Q: The target is a putative pterin-4-alpha-carbinolamine dehydratase from an Actinomycetota bacterium: MNRISDAAFLTWVANHPDWVREDETIFKTRRGDTFAAAMGFVTGIGVLADTADHHPDIDIRYRDVTVALTTHSEHALTTKDLELAAAIDALP

The starting antibody Fv, numbered sequentially along each chain, is: VH: EVQLVESGGGLIQPGGSLRLSCAASGLTLINARISWVRQAPGKGLEWVSVIRRKDKTSYADSVKGRFTISRDNSKNTLYLQMNSLRAEDTAVYYCARLQVAFFSWGQGTLVTVSS VL: DIQMTQSPSSLSASVGDRVTITCQASQDIDSKLNWYQQKPGKAPKLLIYDASHLFTGVPSRFSGSGSGTDFTFTISSLQPEDIATYYCQQSKKYPFTFGQGTRLEIK

Structure prediction before any mutation:
Amino acid sequence: MNRISDAAFLTWVANHPDWVREDETIFKTRRGDTFAAAMGFVTGIGVLADTADHHPDIDIRYRDVTVALTTHSEHALTTKDLELAAAIDALP
Amino acid sequence: EVQLVESGGGLIQPGGSLRLSCAASGLTLINARISWVRQAPGKGLEWVSVIRRKDKTSYADSVKGRFTISRDNSKNTLYLQMNSLRAEDTAVYYCARLQVAFFSWGQGTLVTVSS
Amino acid sequence: DIQMTQSPSSLSASVGDRVTITCQASQDIDSKLNWYQQKPGKAPKLLIYDASHLFTGVPSRFSGSGSGTDFTFTISSLQPEDIATYYCQQSKKYPFTFGQGTRLEIK
Repeated sequence: MNRISDAAFLTWVANHPDWVREDETIFKTRRGDTFAAAMGFVTGIGVLADTADHHPDIDIRYRDVTVALTTHSEHALTTKDLELAAAIDALP
Repeated sequence: EVQLVESGGGLIQPGGSLRLSCAASGLTLINARISWVRQAPGKGLEWVSVIRRKDKTSYADSVKGRFTISRDNSKNTLYLQMNSLRAEDTAVYYCARLQVAFFSWGQGTLVTVSS
Repeated sequence: DIQMTQSPSSLSASVGDRVTITCQASQDIDSKLNWYQQKPGKAPKLLIYDASHLFTGVPSRFSGSGSGTDFTFTISSLQPEDIATYYCQQSKKYPFTFGQGTRLEIK
């Protein structure tokens, strides 16, 4: 599990364009077509998070789901965060 | 593929107003860090404004109080509202994604402020 | 505000030459310095970020170095397609600022 520099994030985000980094946290907001679709996305994240034993903060505002990832134990953005972020991008 | 397409440029008299648009595809703008950067004909690049997560904004001193950056998340479009235009605002205006650097740019739209 | 001063303002060189452009910041910007290439009529294109990191797809003949206030951009072997204007830009703090540019031509 390696810490992620700003430069490494720039390389990674070229292929994961909906993520943005602030300090040691990355954020993505996805708008569902309906509220039910947004909740389906949240459920998919929950399954991925349990499988990875790594859990994001999730904020739900109607159809907008915001996912925040950081590694609290390291006080840093790490490869665990980017791996889970990539898995979340693959959700339908 | 991420694409940024600027529009809304044109000829305007000093003191006038104009709104530029930057339409995004391949990326959701809602949390993106996006800037306007301008270039006067034959001159260098000048940063104008940025919008960040939670709609936090910053402006160059030369445009503070006259220009407003905003976005409409339902249209996935960034805007620059330009008021009280001056001859020195004449430039090609680019929208550009920002993280560590401006790593993705639109093609630009020309604004000419002339009597 | 942090002023960025590029040298030289213009430069002519032959294909195969080593080209060096410098950029000086008016105050310490750590390694928060980026380099862009702009060809006539086109938008700028990122070459180097964080002083020394090549952006994806940029040829290895381009390089950057430096920290603090003094930065260098190098083309190890100039190619005909490298005719452009080059800009440095600091990303330490707002307002972000660019150098005035270096126009590069082939002899």

A: All structures and binding outcomes here are predictions from modeled complexes, not measurements.

Q: What does heavy R53->G in CDR-H2 do?

A: It is predicted to diminish binding. Arginine lies against target F27 and forms a salt bridge with target E22, while glycine only grazes E22. The starting design remains the current lead.

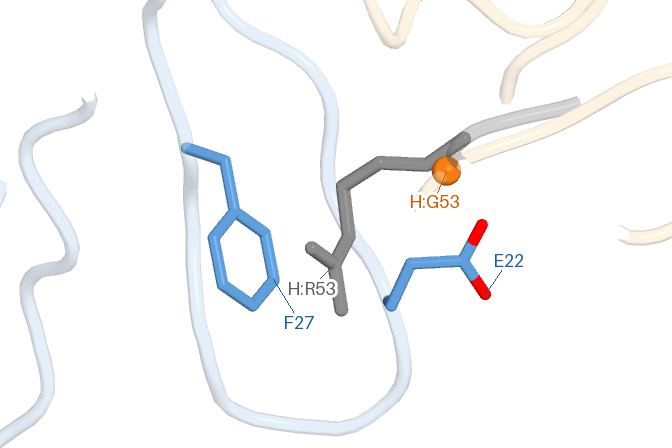
Heavy R53->G beside target E22 and F27, with the old side chain gray, the new one orange and target residues blue. The close-ups each come from a single predicted structure, whose polar contacts are dashed; the discussion ignores those that don't recur across predictions.

Q: How about light Y49->K with light F55->G?

A: Predicted binding is far weaker, so both are dropped. Framework Y49 covers target A7 and L10 and hydrogen-bonds to A7's backbone, while F55 brushes L10. A charge may suit this nonpolar helix face poorly, but the variant cannot be placed reliably, and neither mutation is tested alone.

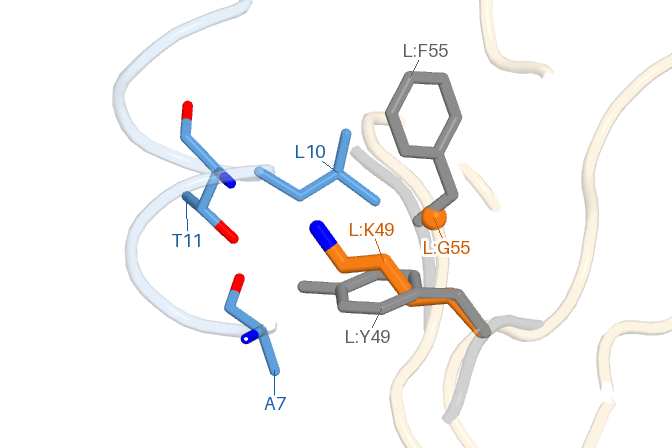
Light Y49->K and F55->G, overlaid on the earlier complex, with target A7, L10 and T11.

Q: And heavy T28->S with light K32->D?

A: Predicted binding is essentially unchanged, and neither is kept. Heavy 28 bonds to target D18 through its backbone, which serine does too. Light 32 makes no lasting target contact with either charge.

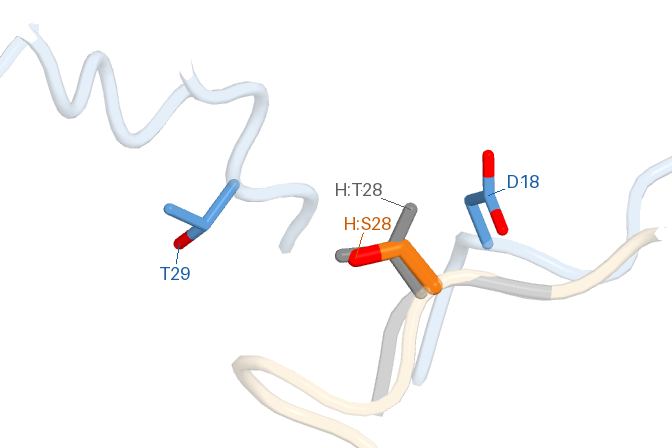
Heavy T28->S near target D18 and T29.

Q: What happens with light Y49->L?

A: This variant is expected to be a stronger binder and becomes the current lead. Leucine gives up the hydrogen bond but rests against target D6 as well as A7 and L10, suggesting a closer fit to the helix. Elsewhere, heavy N31 gains contacts with target D18, K28 and T29, while heavy R97 loses its bond to target P17.

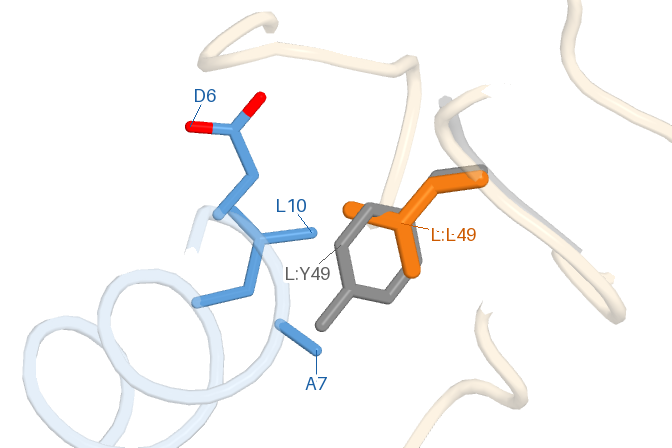
Light Y49->L, with the old binder overlaid on the new complex, beside target D6, A7 and L10.

Q: Does light T56->S in CDR-L2 matter?

A: It is predicted to bind about equally well, so threonine stays. The hydrogen bond to target T11 fades to a marginal contact, suggesting that it contributes little.

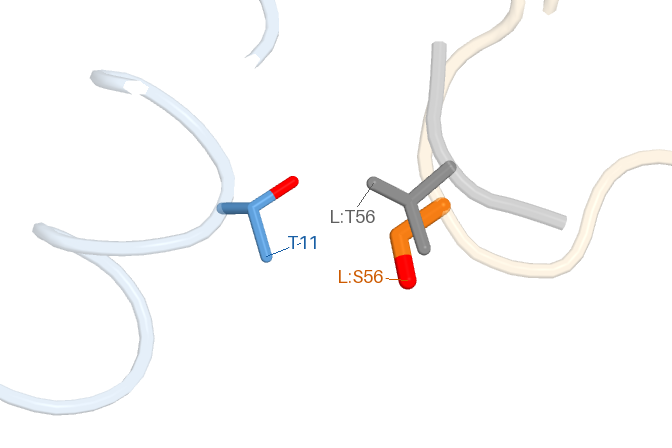
Light T56->S beside target T11.

Q: What about heavy T28->N with heavy R33->K, both in CDR-H1?

A: Together they are predicted to stabilize the complex, and both join the current lead. Asparagine keeps the hydrogen bonds to target D18 and nestles against it. Lysine keeps the bond to target R21's backbone and adds contact with target V20. Either closer fit could be responsible.

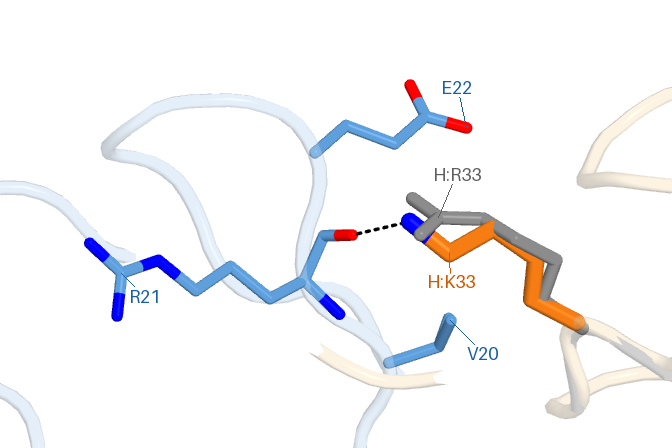
Heavy R33->K with target V20, R21 and E22.

Q: How does heavy V100->D with light L49->Y fare?

A: It is predicted to bind much worse, and neither mutation is kept. Valine in CDR-H3 sits against target D6, whereas aspartate only skims target L10, perhaps repelled by D6. Tyrosine also lacks leucine's D6 contact, and heavy-chain hydrogen bonds to target D18 and W19 disappear. Undoing the earlier leucine gain probably contributes, so aspartate's share is uncertain.

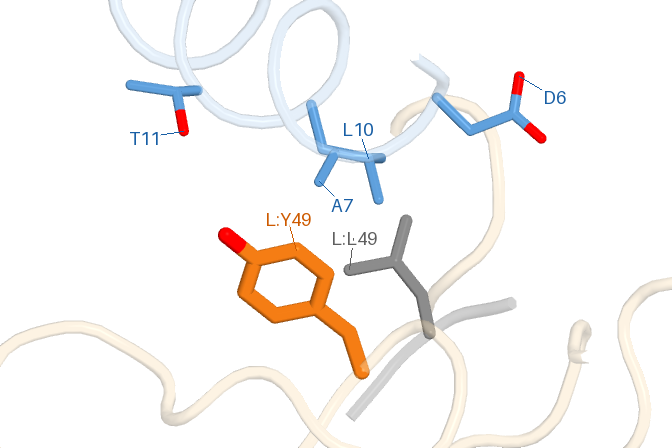
Light L49->Y with target D6, A7, L10 and T11.

Q: And heavy Q99->D in CDR-H3?

A: That is predicted to boost binding and is carried forward. Glutamine hydrogen-bonds to the backbone of target W19 and R21. Aspartate instead forms a salt bridge with R21, stays against target F9 and trades contact with V20 for L10. The charge pairing seems to outweigh the lost hydrogen bonds.

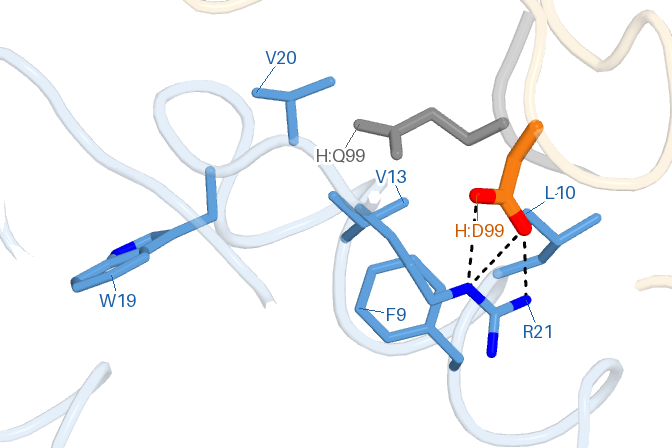
Heavy Q99->D among target F9, L10, V13, W19, V20 and R21.

Q: What does heavy N28->D do?

A: Predicted binding holds level, so asparagine stays. The side-chain hydrogen bond to target D18 gives way to two neighboring negative charges. The backbone bond survives, which may explain the tolerance.

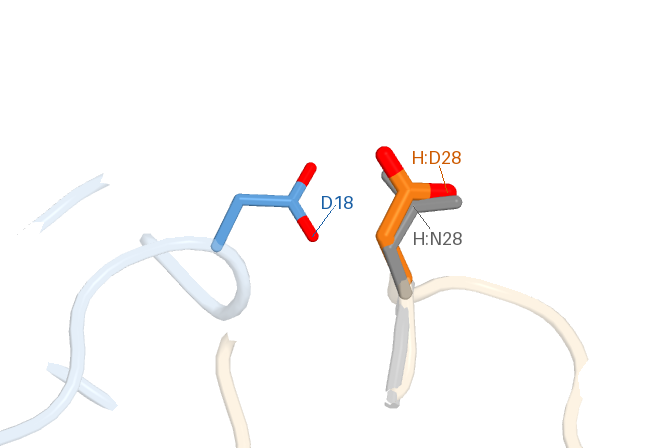
Heavy N28->D beside target D18.

Q: How about heavy R53->F?

A: The variant is expected to be a comparable binder and is not adopted. Phenylalanine loses the salt bridge to target E22 but keeps contact with target V20 and F27 and reaches T29 and T66. Given the glycine result, covering this strand surface seems to matter more than carrying a charge.

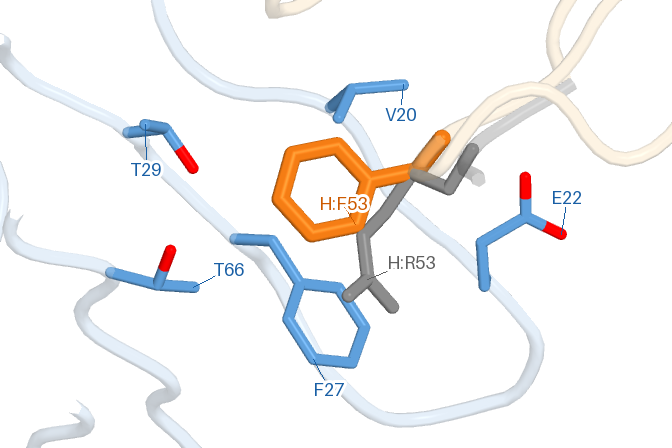
Heavy R53->F with target V20, E22, F27, T29 and T66.

Q: What comes of light D50->N in CDR-L2?

A: No real change in binding is predicted, and aspartate stays. Asparagine replaces a like-charge approach to target D6 with a hydrogen bond. That looks favorable, so the contacts do not explain the result.

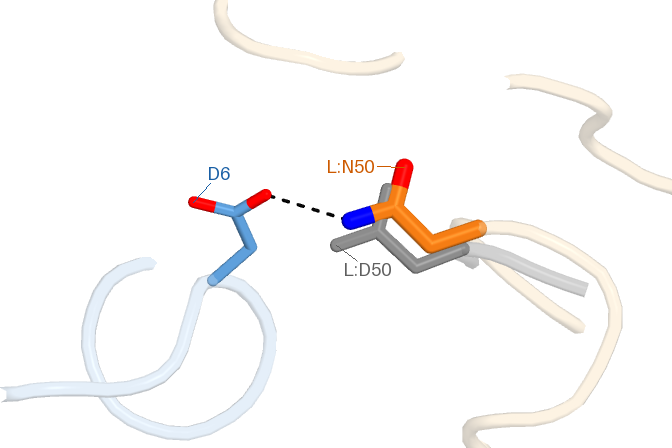
Light D50->N beside target D6.

Q: And heavy A32->G with heavy F103->G?

A: The pair is predicted to destabilize the complex greatly and is discarded. F103 in CDR-H3 covers target L10 and V13, while A32 in CDR-H1 just reaches target V20. Neither glycine holds a contact, and the salt bridge from heavy D99 to target R21 also goes. Losing the ring's nonpolar cover is a plausible cause, though either glycine could also loosen its loop.

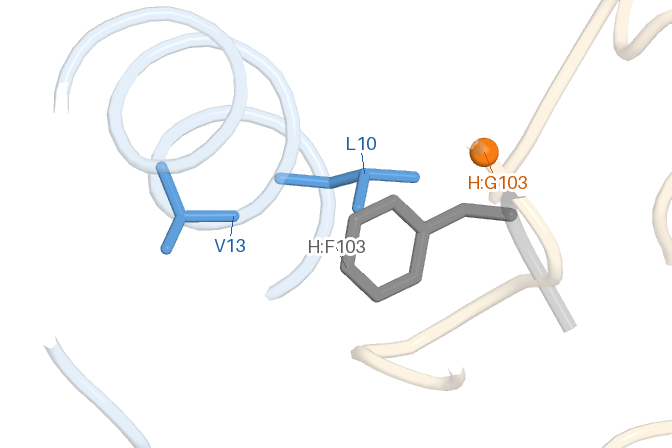
Heavy F103->G with target L10 and V13.

Q: What about light L49->V?

A: Predicted binding is much the same, so leucine remains. The shorter valine loses target D6 but still meets A7 and L10, suggesting that an aliphatic group on those two is sufficient.

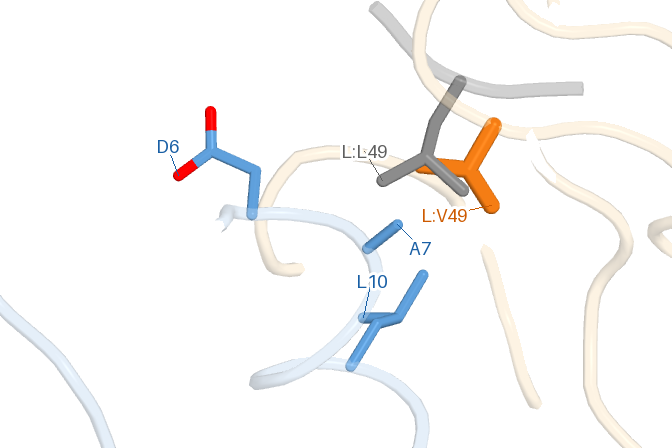
Light L49->V with target D6, A7 and L10.

Q: How does heavy N28->H with heavy R53->M turn out?

A: This variant is predicted to bind better and becomes the current lead. Histidine keeps the hydrogen bonds to target D18 and also leans against it. Methionine covers the nonpolar target V20 and F27 but gives up E22, which gains a salt bridge from heavy K33. Heavy K33 and R97 also regain bonds to the target backbone. The two mutations' shares cannot be separated.

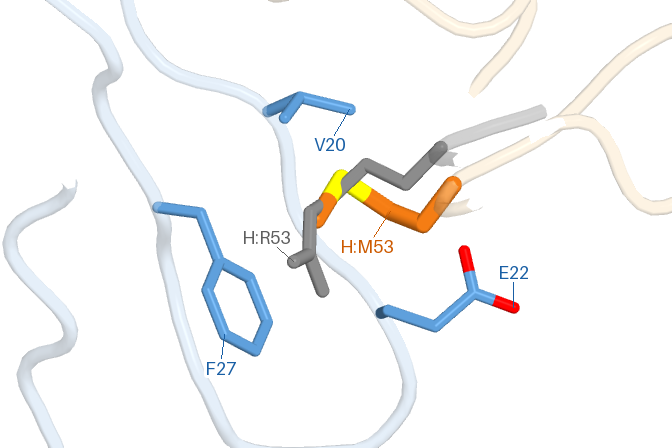
Heavy R53->M with target V20, E22 and F27.

Q: What happens with heavy K33->R and heavy R52->G?

A: Predicted binding stays similar, and neither is kept. Arginine at heavy 33 retains the bond to target R21's backbone but loses target V20, and both positions lose their salt bridges to target E22. Those bridges appear dispensable, though the contacts do not show why.

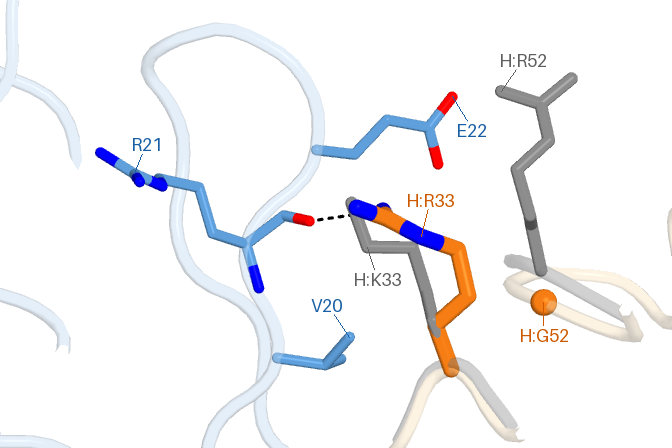
Heavy K33->R and R52->G with target V20, R21 and E22.

Q: And light H53->V in CDR-L2?

A: It is expected to bind about as well, so histidine stays. Histidine rests on target A7 and valine scarcely reaches it, suggesting a minor contact.

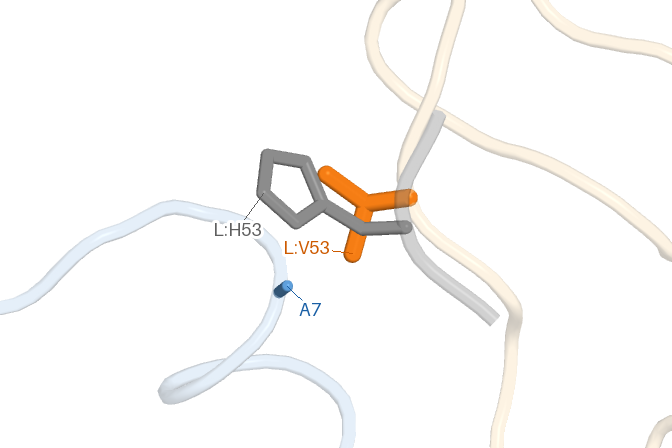
Light H53->V beside target A7.

Q: Which design comes out best overall?

A: The one carrying heavy T28->H, R33->K, R53->M and Q99->D with light Y49->L. It is predicted to bind far better than the start, and its interface is modeled with confidence: VH: EVQLVESGGGLIQPGGSLRLSCAASGLHLINAKISWVRQAPGKGLEWVSVIRMKDKTSYADSVKGRFTISRDNSKNTLYLQMNSLRAEDTAVYYCARLDVAFFSWGQGTLVTVSS VL: DIQMTQSPSSLSASVGDRVTITCQASQDIDSKLNWYQQKPGKAPKLLILDASHLFTGVPSRFSGSGSGTDFTFTISSLQPEDIATYYCQQSKKYPFTFGQGTRLEIK

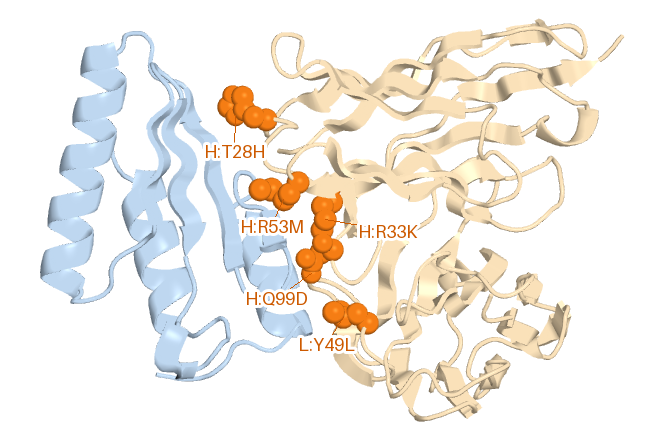
The final complex, with the target pale blue, the binder pale orange and side chains that differ from the start as orange spheres.

Q: So what does this target want from a binder?

A: On the target helix around A7, L10 and V13, the predictions favor nonpolar cover, with leucine or valine at light 49. They also support keeping heavy F103, heavy V100 and light F55, although these are only changed in pairs.

Along the target strands, they favor aspartate at heavy 99 to pair with target R21, and a sizable side chain at heavy 53 over target V20 and F27. Heavy 28 holds target D18 through its backbone and accepts several polar side chains, while heavy 33 reaches the target backbone with lysine or arginine. Salt bridges to target E22 and the contacts from light 50, 53 and 56 seem less important.

The predictions disfavor glycine at heavy 53 and, with the caution due to paired mutations, stripping the aromatic rings over target L10 or placing lysine at light 49 or aspartate at heavy 100.